The target is a bacterial protein of the DUF5519 family.

Target sequence: MSNLKLNLVTALERIPGITHQPWPERDDGFSTIHFHDREIAHFHNFNEIDLRLGRRLIKQEKLTPPTDSIHHPKRSANSQFLEMRFTQTQDIQRIVHLVKLLTGMAGA

Starting binder sequence: MTREQIERRAADIAREIIEDYGDEYRAAAKGFLEAFGKDMTAEEFSRVKREFVAKHPVLRHYFDRLHDLKLRLLELQ

Predicted complex (target, then binder):
Amino acid sequence: MSNLKLNLVTALERIPGITHQPWPERDDGFSTIHFHDREIAHFHNFNEIDLRLGRRLIKQEKLTPPTDSIHHPKRSANSQFLEMRFTQTQDIQRIVHLVKLLTGMAGA
Amino acid sequence: MTREQIERRAADIAREIIEDYGDEYRAAAKGFLEAFGKDMTAEEFSRVKREFVAKHPVLRHYFDRLHDLKLRLLELQ
């Protein structure tokens, strides 16, 4: 059971324009996050999310992907996506902050 | 999801394969997207996906996502 994914989804849905789309036929924790009608992230499982942050934000926030990715082995350094793991509450806060930056909701 | 949204996301995934892994996978991305657009049953498309994954295991995640979208598309019919 992953209360962390539930907590992350709950926190993300508080951001205006963010919705979670469950995929009920998937039992591995896959589901998607949308900003308005555009998918901006998807969960690989109950502890991993792949975020379409774009190169500018990835570079600005000095983010690096995990070196042992199962879903995106040896993904290009130029990818628009950043894979992130979340195993504790501060990871959730970090992901929420990044989505706020992406959608322009991180305060002026 | 609408048919248009599903088709747009499928095209985006094919583009992401090339962006993430390079031009060497362009033919695979294009070929699977072409199969996605064909009139197939869920079982027929699942067989096609297994063939593409066997040839290009590194792209499994992308082909799985396209497979999920195909299933959503078939539910609209």

All structures and binding changes here came from a computational model judging predicted interfaces, not from measurement.

The first step made the swaps H67R and D68R, and computed binding went down sharply. The binder's His67 had made no lasting contact, but Asp68 had formed a salt bridge with the target's Arg26. An arginine there might repel its former partner, although the variant could not be placed reliably enough to check.

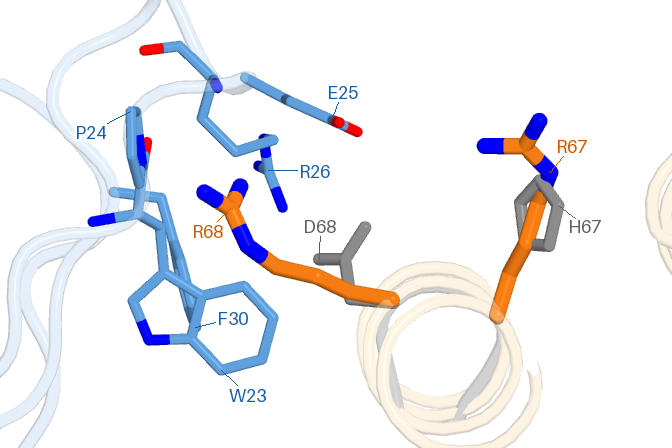
H67R and D68R, laid onto the earlier design's pose near target Trp23 and Arg26, with old side chains gray, new ones orange and target residues blue. These views use one predicted model apiece and draw its polar contacts as dashes; some don't hold up in repeat predictions, and the text doesn't count them.

Next came M1I and R72L, with a strongly negative predicted effect. Binder residue 1 lost only a glancing contact with the target's Gln21, and Leu72 lay against target Trp23 as Arg72 had. Elsewhere, binder Arg15 came near target Arg52, a like charge that may have contributed.

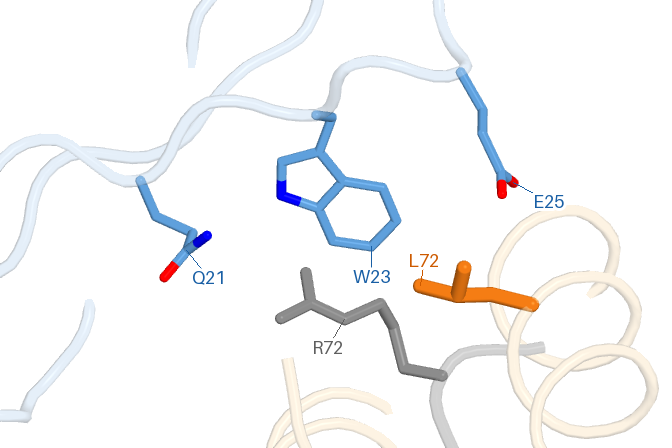
R72L with target Gln21, Trp23 and Glu25.

D68S with L69Y was predicted to be helpful, and this became the best design so far. Ser68 traded the salt bridge to target Arg26 for a hydrogen bond and settled against target Trp23. Leu69 had only grazed that tryptophan, whereas Tyr69 rested against it and hydrogen-bonded to target Glu39. The binder's Arg9 shifted from Glu39 toward the target's His34 and Asp37. A small side chain beside an aromatic one plausibly fitted the indole better, though neither swap was tested alone.

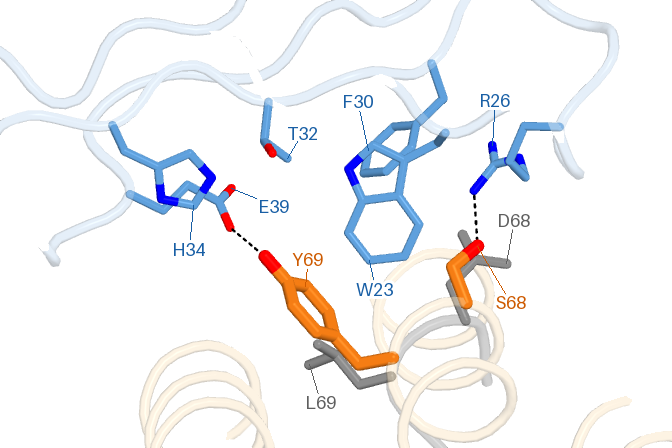
D68S and L69Y with target Trp23, Arg26 and Glu39.

On that new background, H61R and S68R sent computed binding far down. Binder His61 had sat among the target's His42, His44, His71 and His72, hydrogen-bonding to His42 and His44. No trustworthy placement emerged, so crowding of those histidines, or repulsion between Arg68 and target Arg26, remained conjecture.

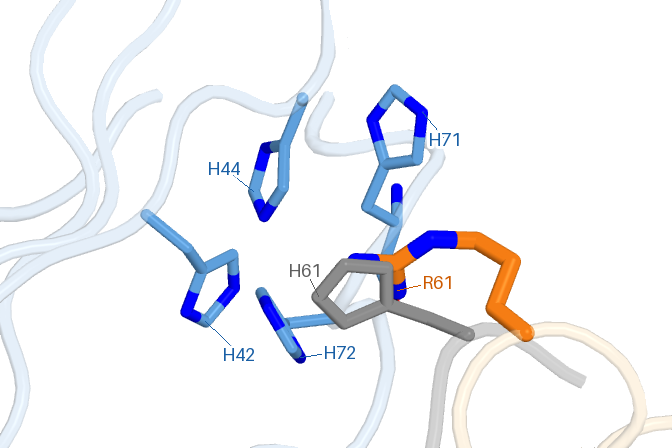
H61R with target His42, His44, His71 and His72.

The swaps S68F and R72H were predicted to be very harmful. Phe68 touched the target's Trp23 and Arg26 but could not keep serine's hydrogen bond. In the best design so far, binder Arg72 also hydrogen-bonded to the backbone of target Pro22 and formed a salt bridge with target Glu25; the shorter histidine kept only the Trp23 contact. Both positions had thus given up polar partners.

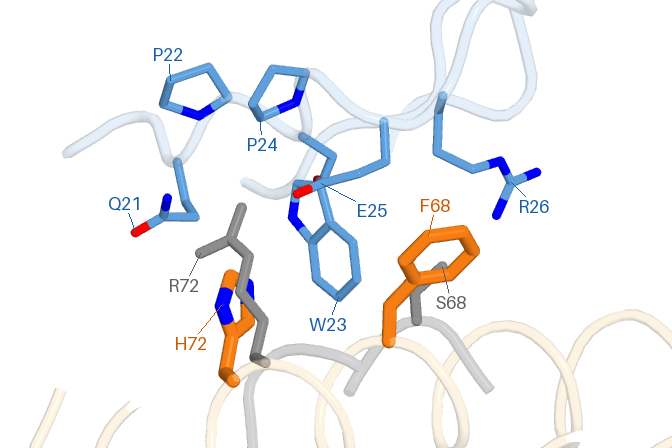
S68F and R72H with target Pro22, Trp23, Glu25 and Arg26.

For H61R combined with R72E, the predicted effect was negative. Arg61 found a salt bridge with target Asp28 and a hydrogen bond to the backbone of target His44, but it left His42 and His72 and approached the positive Arg26. Glu72 lost arginine's partners and merely brushed target Gln21. The binder's Asp20 also lost its salt bridge to target Arg75, and the new contacts apparently did not cover these losses.

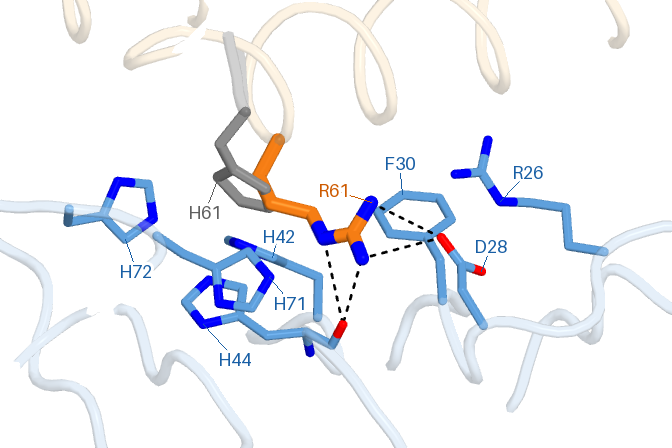
H61R with target Arg26, Asp28, His42, His44, His71 and His72.

Q5L and R8Q left computed binding about level, and neither was kept. Both binder residues had only skimmed the target's Asp37. Leu5 made fuller contact with it while Gln8 made none that lasted, suggesting that this end of the first helix was peripheral.

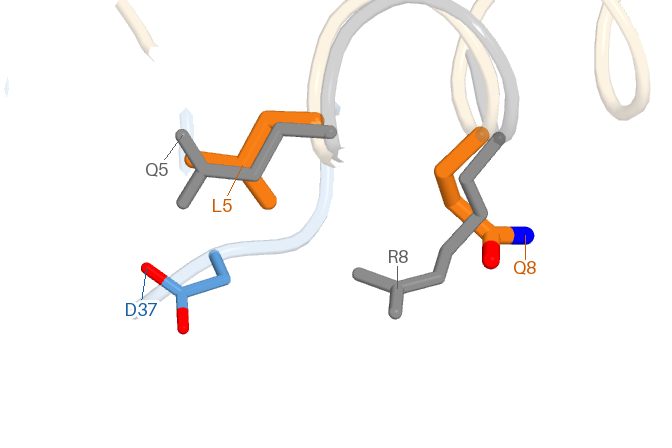
Q5L and R8Q with target Asp37.

With Q5N and R72M, computed binding went down. Asn5 stayed as marginal as the glutamine had been. Met72 still lay along target Trp23, but without a guanidinium group it lost the bonds to the target's Pro22 and Glu25, which seemed the likelier cost.

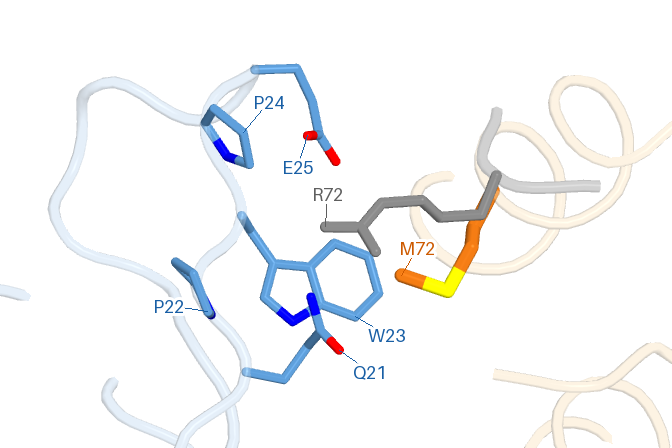
R72M with target Pro22, Trp23 and Glu25.

The next step introduced H61E and E75R; the predicted effect was positive, making this the best design so far. Glu61 stayed within the target's histidine cluster, now hydrogen-bonding to His42 and His72, as suits a carboxylate among imidazole donors. Binder Glu75 had had no stable partner, and in the starting design had sat near the like-charged target Glu25. Arginine formed a salt bridge with that glutamate. Meanwhile binder Arg9 took over the salt bridge to target Glu39 from binder Arg65. Either swap, or both, could have supplied the gain.

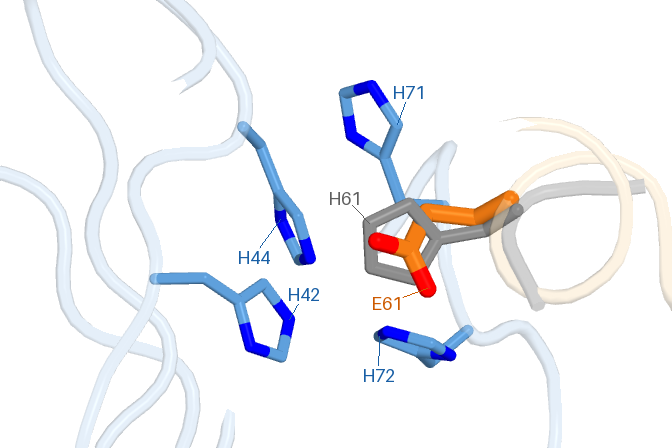
H61E with target His42, His44, His71 and His72.

Y62F and R65Q followed, and were predicted to be strongly harmful. Phe62 still touched target His72 but lacked the hydroxyl that had bonded to it. Gln65 kept arginine's contacts with the target's Phe30 and His42 and added a hydrogen bond to His42, yet binder Glu61 lost its bonds to His42 and His72. The hydrogen bonds around these histidines appeared to depend on one another.

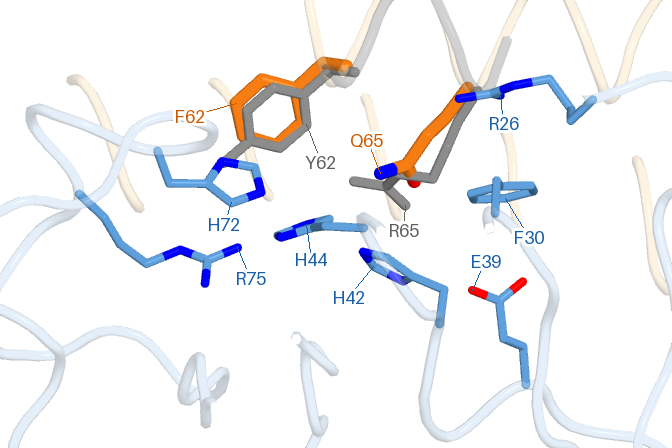
Y62F and R65Q with target Phe30, His42 and His72.

R9K together with R72Y was predicted to be harmless, though no improvement, and was not carried forward. Lys9 preserved the salt bridge to target Glu39. Tyr72 retained only the contact with target Trp23, so the bonds to Pro22 and Glu25 were not indispensable here. Perhaps ring contact compensated, or binder Arg75 sufficed for Glu25; the contacts did not settle it.

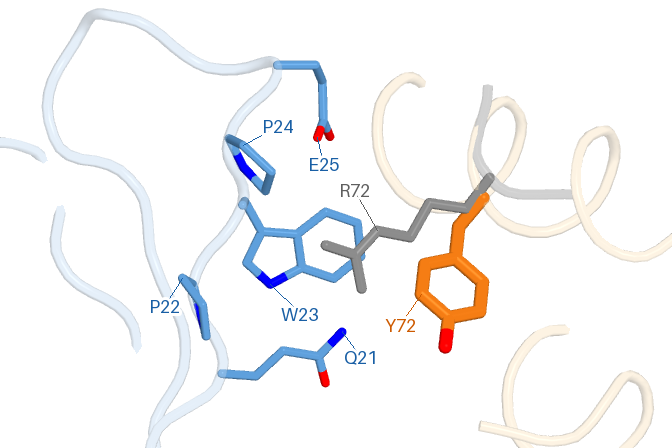
R72Y with target Pro22, Trp23 and Glu25.

After E61Q and R72N, computed binding fell steeply. Glutamine is close to glutamate in size, yet Gln61 made neither hydrogen bond to the target's His42 and His72, hinting that the carboxylate mattered. Asn72 touched only target Trp23 and may have added to the loss.

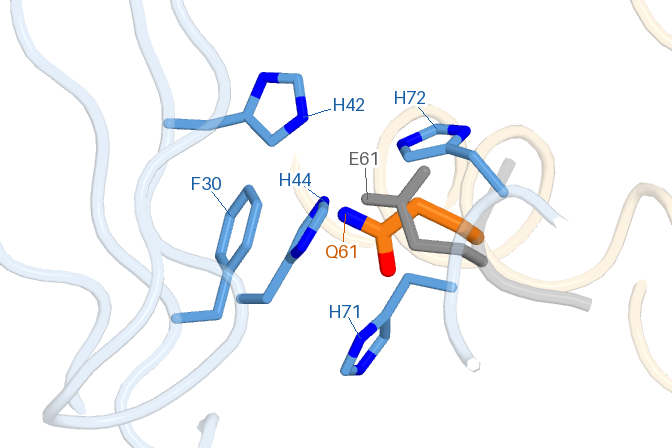
E61Q with target His42, His44, His71 and His72.

The predicted effect of Y21F and R72H was heavily negative. Binder Tyr21 had hydrogen-bonded to the backbone of the target's His72 and Pro73 while lying against both and against target Arg75. Without the hydroxyl, Phe21 touched just Lys74 and Arg75 of that loop, suggesting that the hydroxyl had held the ring in place. The binder's new His72 again kept only target Trp23, and its Arg9 left target Glu39.

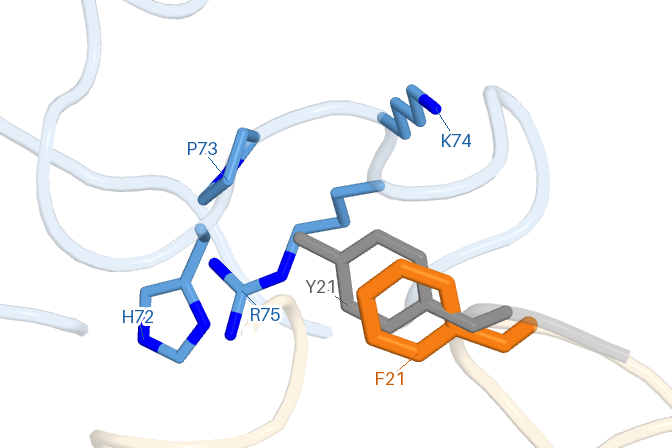
Y21F with target His72, Pro73, Lys74 and Arg75.

D20S and E61Y brought a large drop in computed binding. Ser20 preserved the hydrogen bonds to the target's Ser76 and Ser79 but not the salt bridge to its Arg75. Tyr61 filled the histidine cluster without hydrogen-bonding to it. Shape alone seemed a poor substitute for these acidic side chains.

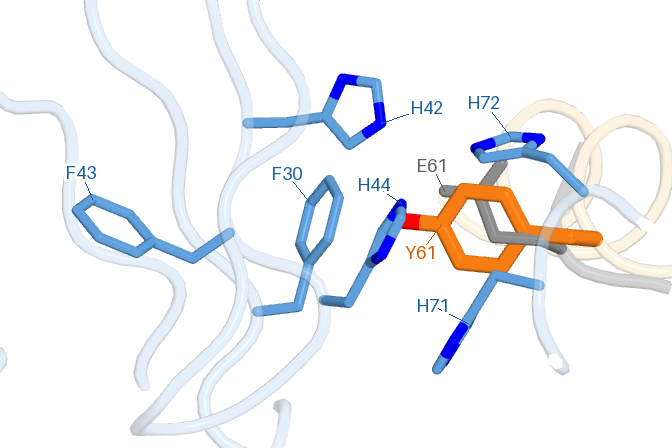
E61Y with target His42, His44, His71 and His72.

Another step paired E19K with Y21T, which the model predicted to be very harmful. Binder residue 19 had only fleeting contacts before and after. Thr21, however, scarcely reached target Lys74 and lost all of tyrosine's hold on that loop, the more probable cause. Binder Arg9 also lost target Glu39.

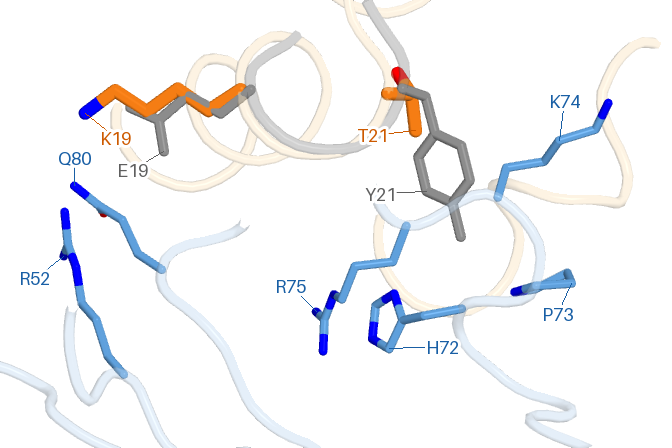
E19K and Y21T with target Arg52, His72, Pro73, Lys74, Arg75 and Gln80.

E61P and R72K had a markedly negative predicted effect. Pro61, with no polar side chain, touched only target His71 and may also have disturbed its own helix. Lys72 kept the positive charge and the Trp23 contact but bonded to neither Pro22 nor Glu25 of the target, so charge alone did not reproduce arginine's interactions.

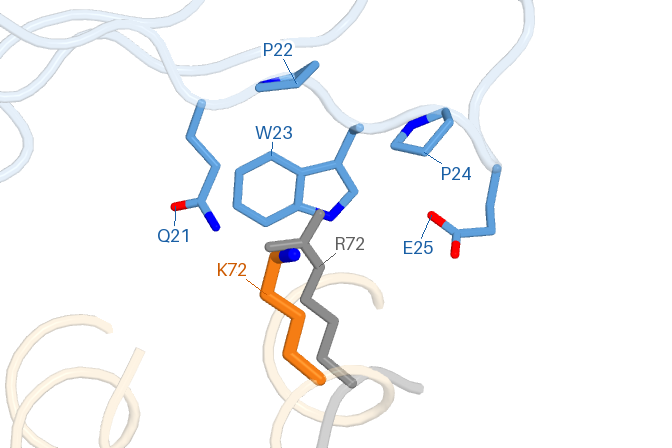
R72K with target Pro22, Trp23 and Glu25.

Under E61R and R75E, computed binding went down a long way. Of the target's histidines, Arg61 touched only His71, while Glu75 replaced the salt bridge to target Glu25 with a like-charge approach. Both reversals probably worked against the local chemistry.

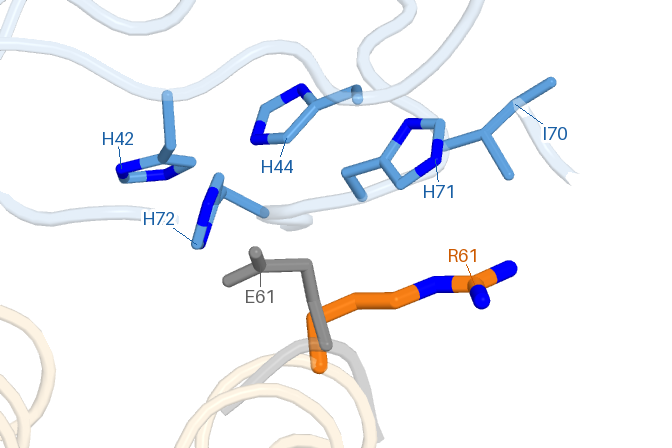
E61R with target His42, His44, His71 and His72.

D20H and R72F were predicted to be severely harmful. Histidine removed the charge that had paired with target Arg75, and phenylalanine could not bond to the target's Pro22 or Glu25. The complex was too uncertain to show which change mattered.

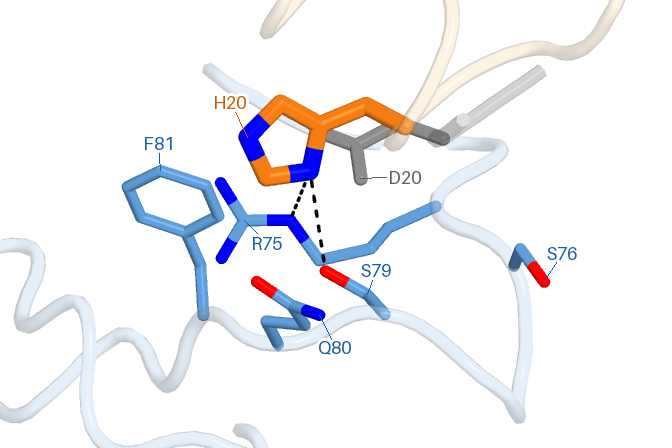
D20H with target Arg75, Ser76 and Ser79.

The best design overall carried H61E, D68S, L69Y and E75R. Its computed binding was far above that of the start, and its interface was predicted with confidence.

Final sequence: MTREQIERRAADIAREIIEDYGDEYRAAAKGFLEAFGKDMTAEEFSRVKREFVAKHPVLREYFDRLHSYKLRLLRLQ

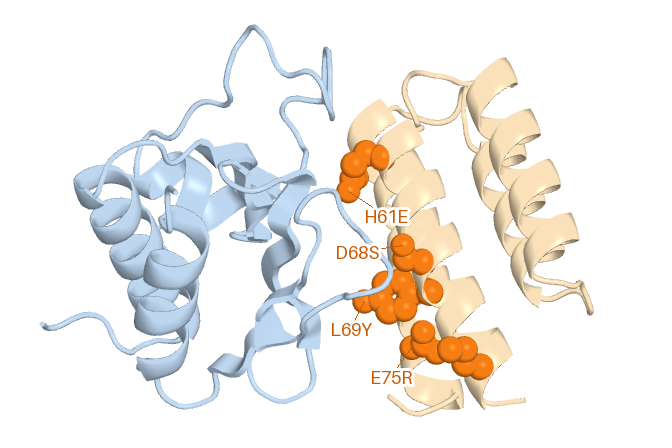
The final complex, with the target pale blue, the binder pale orange and the side chains that differ from the start as orange spheres.

Because the swaps came in pairs, preferences at single positions remained inferences. At the target's histidine cluster, the predictions favored a hydrogen-bonding network: glutamate at binder position 61 and tyrosine at 62, with Arg65 alongside. Designs with arginine, glutamine, tyrosine or proline at 61 all fared worse. Along the target loop from His72 to Ser79, they favored an acidic Asp20 facing the target's Arg75, and a Tyr21 with both ring and hydroxyl.

Around the target's Trp23, the predictions favored a small, polar serine at binder position 68, rather than arginine or phenylalanine, and a tyrosine at 69 that also reached target Glu39. Position 72 was best left as arginine, with tyrosine the only replacement seen without a predicted loss. The target's acidic residues were best met by positive charge: arginine rather than glutamate at binder position 75 for Glu25, and arginine or lysine at 9 for Glu39. Overall, the predictions favored keeping these hydroxyls and charge pairs, and avoiding like charges near the target's Glu25 and Arg26.